# A nanobody against a bacterial single-stranded DNA-binding protein

The target is a single-stranded DNA-binding protein from the Pasteurellaceae, and the sequence used here may represent just one domain of it. The site the nanobody faces combines several strands with neighbouring loops and the C-terminal end of this sequence.

Target sequence: MSNQNINQYLLKVQVFATSRIDERSGVSQKTGKDWFIRTQEAYIDLGGQFPVMVKIPLQKDQIPYGPGNYYVQSG

Starting nanobody: QVQLQESGGGLVQAGGSLRLSCTTSGLTDGLLVLSWFRQAPGEEREFVGAIARLDGSTDYADSVKGRFTISRDNAKNTFYLQMNSLKTEDTAVYYCAAIVLDPRRGRRIFEYWGQGTQVTVSS

In silico complex, binder last:
């Protein structure tokens, strides 16, 4: 992510040092395959009174996002 | 390609109800949040509410709390904004927006917007 404009601080995702990482795994009874779910807590300011908590999906071997601001790009 | 399309807008009397739809296509497993915004003539865009993808938790602007509800129908790839007890102050173009982490684009975070649907509340 890049900071494209300091005055365009409308949408960003924040990760804090205290953000939780949740990880769960198992074996599917339907397919017999291993599965895992790994998420990292983050917050996005959408213009309401408080930021909205979101959970960032992490790949199995991904290093989690460090604390900081991750600016949203036009898609 | 991510695409969002709002529908369901129209003219409604004050005190009435209206349900907006945001039909999505091309969303990946990286959707973080789906949000509704509105913009009245001569005003800045205003946050209305949001629903987080993974836990379904919702948040609303104070001006609409208790009157508006966001929901999701996964089978139809559609998010809804149920608007009850409408007031003339709710007149605006309503937009849905998706905040998406795209694993195929360097795991960057992107916003996608619909084109909007007009809601007009008459007294």
């Amino acid at each position: 992510m890049s900071n494209q404009n300091i005055n365009q601080y409308l949408l960003k995702v924040q990760v804090f040092a205290t953000s939780r990482i949740d990880e769960r795994s198992g074996v599917s009874q339907k397919t017999g395959k291993d599965w895992f779910i790994r998420t990292q807590e983050a917050y996005i300011d959408l213009g309401g009174q408080f930021p909205v908590m979101v959970k960032i999906p992490l790949q199995k071997d991904q290093i989690p996002y460090g604390p900081g601001n991750y600016y949203v790009q036009s898609g | 390609q991510v695409q969002l399309q709002e529908s369901g807008g129209g003219l409604v009397q004050a005190g009435g109800s209206l349900r907006l739809s945001c039909t999505t296509s091309g969303l990946t497993d990286g959707l973080l949040v789906l949000s509704w915004f509105r913009q009245a003539p001569g005003e800045e865009r205003e946050f209305v509410g949001a629903i987080a993808r993974l836990d379904g938790s919702t948040d609303y602007a104070d001006s609409v709390k208790g009157r508006f509800t966001i929901s999701r129908d996964n089978a139809k790839n559609t998010f809804y904004l149920q608007m009850n007890s409408l007031k003339t102050e709710d007149t605006a173009v309503y937009y849905c927006a998706a905040i998406v982490l795209d694993p195929r684009r360097g795991r960057r975070i992107f916003e996608y917007w619909g084109q909007g649907t007009q809601v007009t509340v008459s007294s």

The nanobody's third complementarity-determining region, CDR3, supplies most of the starting interface. Its backbone hydrogen bonds to the backbone of target Gln73 and Gly75, while its side chains meet target Val13, Ile44, Tyr65 and Val72. CDR1 reaches target Val54, CDR2 reaches target Lys55, and the framework rests against the loop around target Leu46.

All structures and binding outcomes described here are computed, not measured. Each variant is made from the best design so far, called the reference, and compared with it. Mutations are always in the nanobody and carry forward only when a variant becomes the reference.

## CDR3 and the neighbouring binder loops

The first variant combines Leu54 to Ile in CDR2 with Glu111 to Leu in CDR3. Leu54 lies against target Lys55, while Glu111 touches target Val72 and forms backbone hydrogen bonds with target Gln73 and Gly75. Predicted binding is weaker. Ile54 keeps its partner, and Leu111 keeps the backbone bonds but trades target Val72 for Leu11. Elsewhere, binder Phe37, Ile99 and Arg107 lose their respective contacts with target Leu46, Val72 and Pro57. This wider loosening may explain the result, though neither mutation can be singled out.

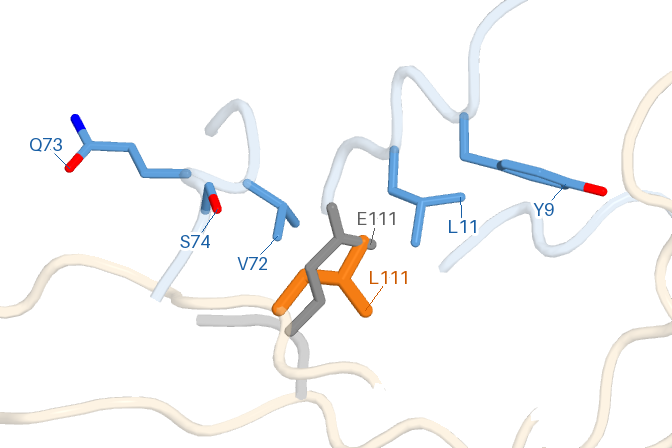
Glu111 to Leu, with the old side chain in gray, the new one in orange, and target residues including Leu11, Val72 and Gln73 in blue. Throughout, dashed lines are the polar contacts of just the one model drawn; the description keeps to bonds found in a majority of the models.

Asp29 to Ser in CDR1 comes together with Ile99 to Thr in CDR3. Asp29 only grazes target Pro57, whereas Ile99 sits against target Ile44 and Val72. The pair makes predicted binding much weaker, and the nanobody can no longer be placed reliably. A polar hydroxyl on that hydrophobic patch is a plausible cause, but losing Asp29 could also matter.

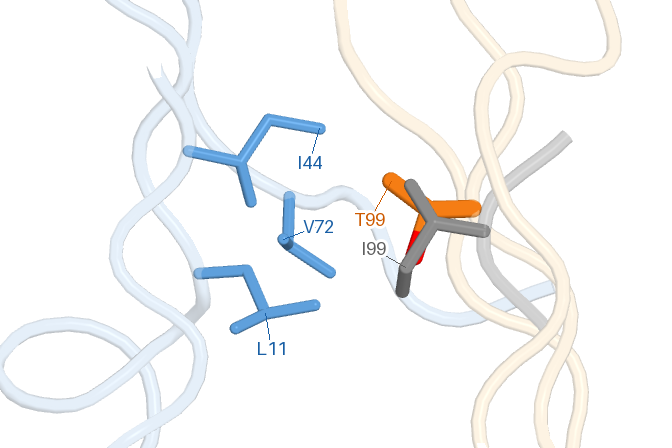
Ile99 to Thr, shown with target Leu11, Ile44 and Val72.

Arg108 to Ile changes a CDR3 residue that makes only slight contact with target Gln73. Binding is predicted to be far weaker. Ile108 presses more closely on that glutamine, while binder Ile99 loses target Val72. Isoleucine branches right beside the backbone and may constrain the loop unfavorably here, although the contacts alone do not explain so large a drop.

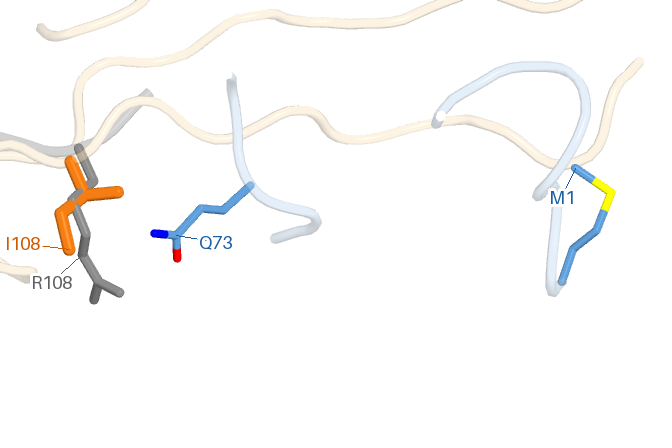
Arg108 to Ile beside target Met1 and Gln73.

Leu101 to Val shortens a CDR3 side chain that rests on target Tyr65. Predicted binding is stronger, and this variant becomes the reference. Val101 meets target Ile56 and Pro57 instead, and binder Leu32 also reaches target Ile56. Binder Arg107 settles against target Tyr65, giving up its hydrogen bonds to target Gln62 and the Pro57 backbone. The smaller residue seems to allow snugger packing that outweighs those lost bonds.

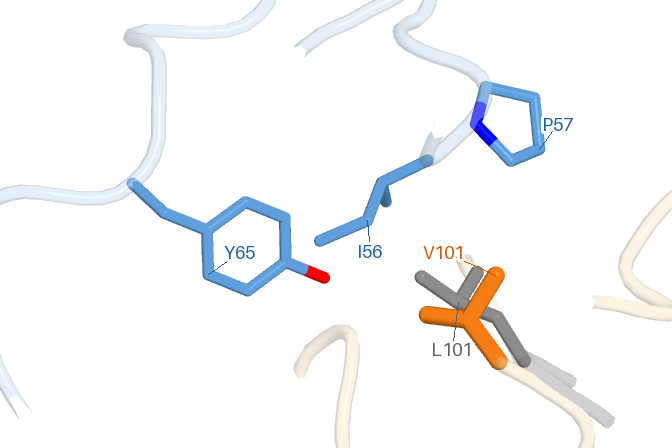
Leu101 to Val among target Ile56, Pro57 and Tyr65.

## The target's C-terminal segment and the CDR2 flank

Tyr112 to Leu replaces an aromatic ring at the end of CDR3 that lies against target Gly75. The result is much weaker predicted binding. Leu112 still touches the glycine, and binder Arg45 and Ile99 even gain contacts with target Tyr9 and Leu11, respectively. Glycine has no side chain to shield its backbone, so a flat ring may cover it better than a branched aliphatic group does.

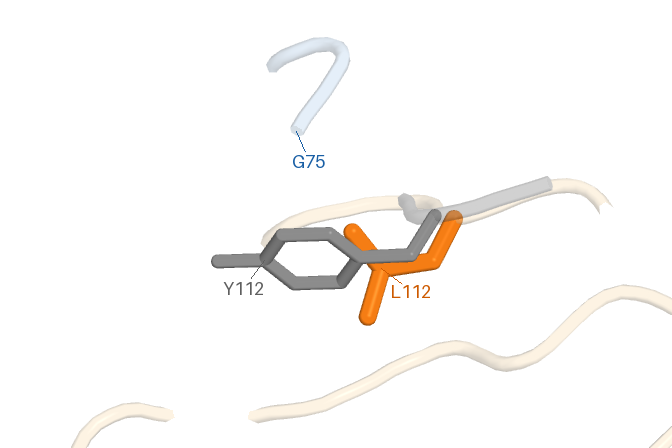
Tyr112 to Leu next to target Gly75.

Tyr112 to Ile puts a different aliphatic residue in place of the same ring on target Gly75. Again, predicted binding is far weaker. Ile112 retains the contact and no other partners change, so the contact pattern offers no explanation. The shared outcome suggests that hydrophobicity alone cannot stand in for tyrosine's shape or polarity.

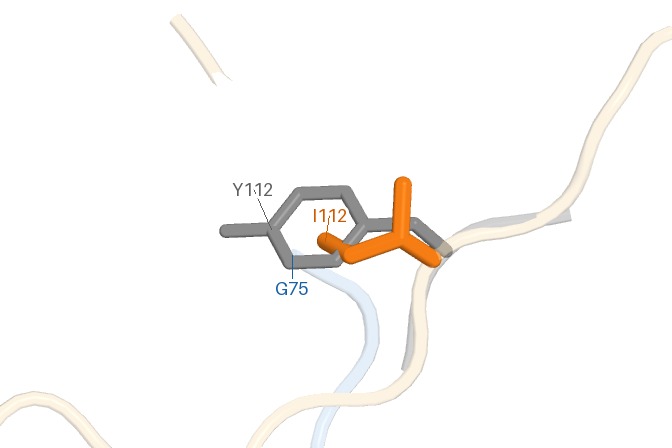
Tyr112 to Ile next to target Gly75.

The next variant pairs Ala50 to Lys in CDR2 with Phe110 to Gln in CDR3. Ala50 just brushes target Leu46, and Phe110 lies across target Gln73 and Gly75. Predicted binding weakens sharply, and no dependable bound arrangement emerges. A long, charged lysine may fit poorly beside the leucine, and glutamine lacks the ring's broad nonpolar face. Either or both could be responsible.

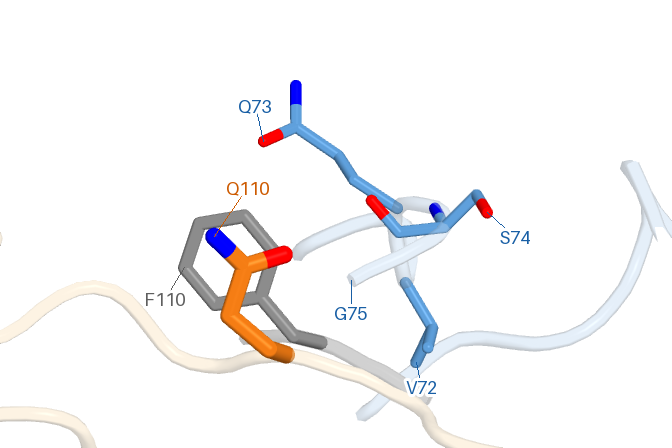
Phe110 to Gln, with the variant laid onto the earlier design's pose, beside target Val72, Gln73, Ser74 and Gly75.

Leu54 to Ile now appears alone, at the CDR2 contact with target Lys55. Predicted binding is about the same, so the reference stands. Ile54 touches the same lysine, whose long hydrocarbon stem probably accepts either isomer.

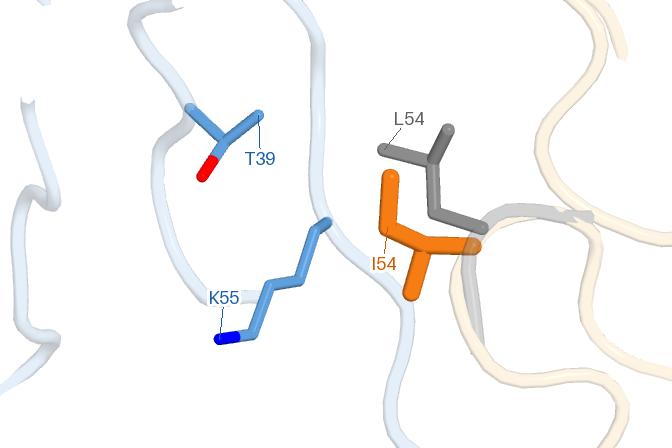
Leu54 to Ile, shown with target Thr39 and Lys55.

Arg108 to Leu alters a residue that, in the present reference, leans on target Gln73. There is little change in predicted binding, and arginine stays. Leu108 keeps that contact, while binder Ile109 gains target Tyr65 and Tyr70. The positive charge therefore seems dispensable. Leucine branches farther from the backbone than isoleucine, which may explain their different outcomes, though they are tested in different references.

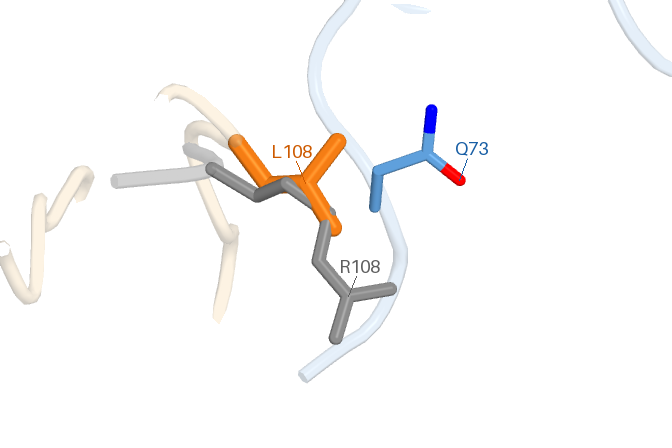
Arg108 to Leu beside target Gln73.

Phe110 to Ser, made alone, exchanges the ring covering target Gln73 and Gly75 for a small polar group. Predicted binding is much weaker. Ser110 hardly reaches target Val72, Gln73 or Gly75. Binder Val101 loses target Pro57, and binder Arg107 no longer packs against target Tyr65. New contacts form, from binder Leu32 and Val33 to target Ile44 and from binder Arg105 to target Gly75, but do not compensate. The phenylalanine probably both covers the target's end segment and helps position CDR3.

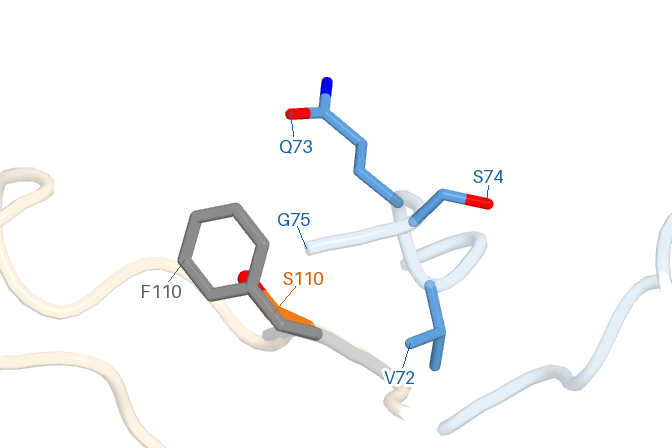
Phe110 to Ser along target Val72, Gln73, Ser74 and Gly75.

## Around target Pro57 and the hydrophobic face

Val33 to Trp in CDR1 is combined with Pro103 to Thr in CDR3. Val33 contacts target Val54, and Pro103 contacts target Gln59. Much weaker binding is predicted, with no trustworthy placement of the nanobody. Tryptophan may be too bulky to sit against the target strand, or threonine may suit the loop poorly; this variant cannot separate the two.

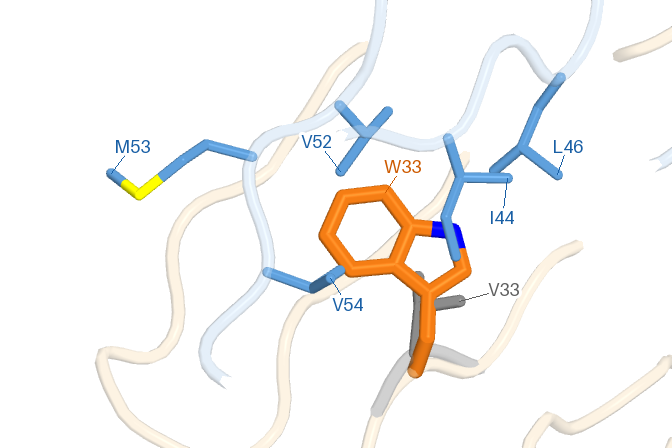
Val33 to Trp, with the variant laid onto the earlier design's pose, near target Ile44, Leu46, Val52, Met53 and Val54.

Ser57 to Asn in CDR2 accompanies Pro103 to Tyr. Ser57 has no persistent contact with the target, while Pro103 rests on target Gln59. Predicted binding becomes stronger, and both mutations enter the reference. Tyr103 keeps the glutamine contact and adds a hydrogen bond to the backbone of target Pro57, although binder Val101 loses its own contact with that proline. Asn57 still has no stable partner. Tyrosine, which can donate a hydrogen bond as proline cannot, is the likelier contributor, but its effect is not isolated.

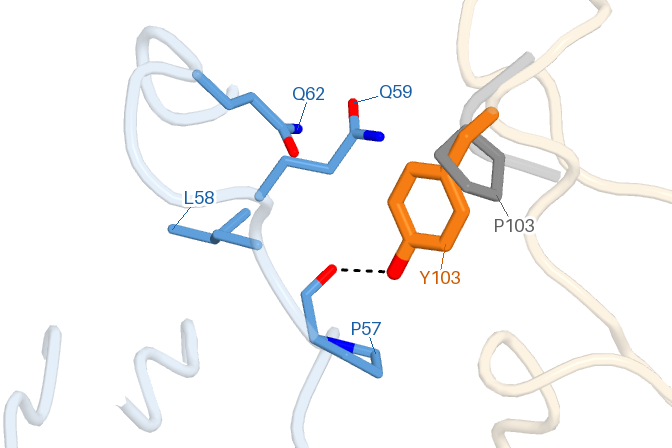
Pro103 to Tyr beside target Pro57, Leu58, Gln59 and Gln62.

Gly30 to Asn in CDR1 is paired with Tyr112 to His. Gly30 skims target Pro57, and Tyr112 covers target Gly75. Predicted binding is essentially unchanged, so neither mutation is kept. Both new residues preserve the old contacts, and binder Leu54 gains target Thr39. Histidine, like tyrosine, is a flat ring with polar character, which supports the idea that such a ring suits the target glycine.

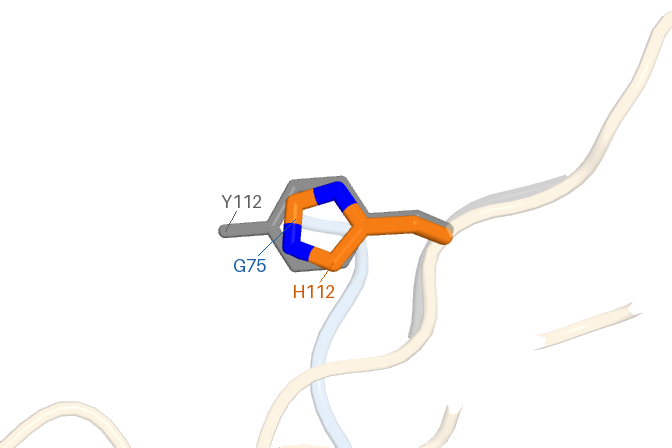
Tyr112 to His next to target Gly75.

Ile109 to Phe enlarges a CDR3 residue that touches target Val13 and Val72 and shares a backbone hydrogen bond with target Gln73. The variant has stronger predicted binding and becomes the reference. Phe109 keeps those interactions and extends to target Ile56, Tyr65 and Tyr70, while binder Arg108 comes to rest on target Gln73. The ring appears to fill a hydrophobic, partly aromatic hollow that isoleucine occupies incompletely.

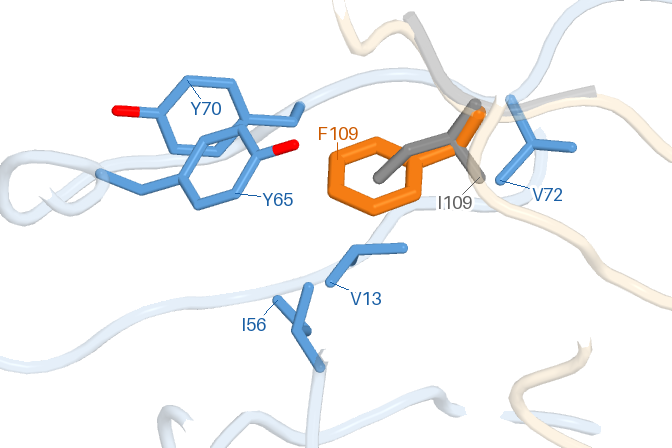
Ile109 to Phe among target Val13, Ile56, Tyr65, Tyr70 and Val72.

Gly30 to Asn is then made alone, where the glycine has only a glancing contact with target Pro57. Predicted binding holds roughly level, leaving the reference in place. Asn30 engages the proline just as lightly, suggesting that this position is too peripheral for the added amide to matter.

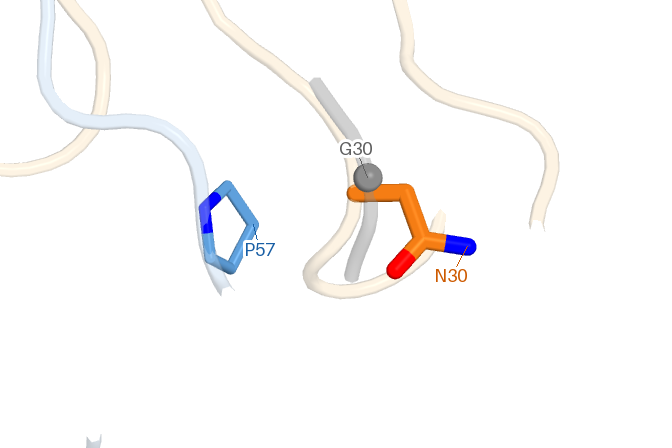
Gly30 to Asn near target Pro57.

Ile99 to Val trims the side chain lying against target Ile44 and Val72. This makes no appreciable difference to predicted binding, and isoleucine is retained. Val99 reaches both partners. Because valine resembles threonine in shape, size alone is unlikely to explain the earlier Thr99 variant; polarity or the accompanying Asp29 to Ser is more plausible.

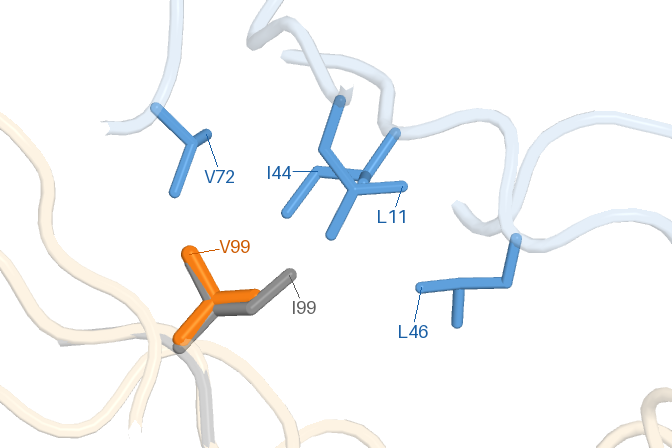
Ile99 to Val, shown with target Leu11, Ile44, Leu46 and Val72.

Glu111 to Leu, on its own, changes the residue that touches target Val72 and bonds to the backbone of target Gln73 and Gly75. Predicted binding stays about the same, and the reference is unchanged. Leu111 preserves the backbone bonds and turns to target Leu11, which binder Ile99 also reaches. The position seems to work mainly through its backbone. Both mutations of the first variant are thus tolerated singly in later references, so their joint penalty may reflect the combination or the earlier sequence context.

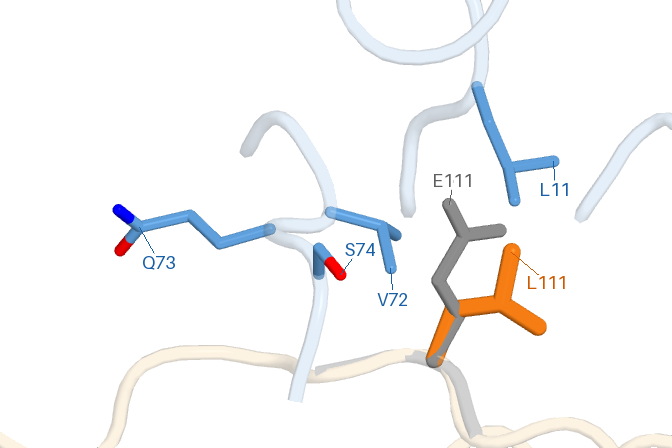
Glu111 to Leu beside target Leu11, Val72, Gln73 and Ser74.

## The interface as a whole

The best design carries Ser57 to Asn, Leu101 to Val, Pro103 to Tyr and Ile109 to Phe. Its predicted binding is much stronger than that of the starting nanobody, and its interface is modelled with confidence.

Final nanobody: QVQLQESGGGLVQAGGSLRLSCTTSGLTDGLLVLSWFRQAPGEEREFVGAIARLDGNTDYADSVKGRFTISRDNAKNTFYLQMNSLKTEDTAVYYCAAIVVDYRRGRRFFEYWGQGTQVTVSS

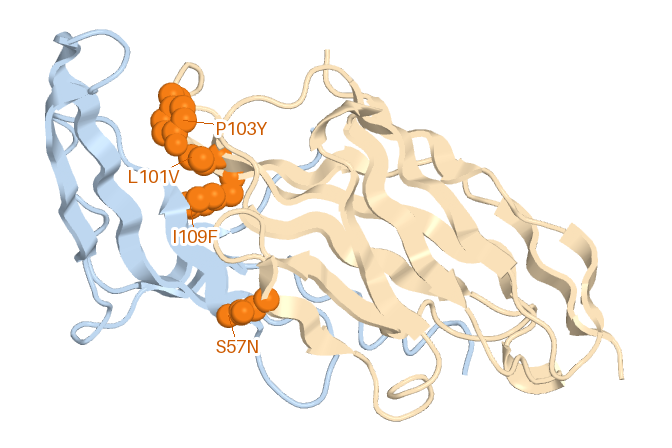
The whole final complex, with the target in pale blue, the binder in pale orange and side chains that differ from the start as orange spheres.

The predictions favor a CDR3 whose backbone, at positions 109 and 111, pairs with the target's C-terminal segment, with rings packed around it. Phe109 suits the hollow lined by target Val13, Ile56, Tyr65, Tyr70 and Val72. Phe110 covers target Gln73 and Gly75, and binder position 112 accepts tyrosine or histidine against that glycine.

Elsewhere in CDR3, the predictions favor valine over leucine at 101 and accept isoleucine or valine at 99. Tyr103, introduced with Asn57, offers a hydrogen bond to the backbone of target Pro57. Binder Leu32, Phe37 and Phe47 add hydrophobic contacts, though no variant tests them. Binder positions 30, 54, 108 and 111 each tolerate a substitution without predicted benefit.

In the binder, the predictions argue against serine at 110, leucine or isoleucine at 112, and isoleucine at 108. Threonine at 99, glutamine at 110, lysine at 50 and tryptophan at 33 also warrant caution, although each appears only alongside another mutation.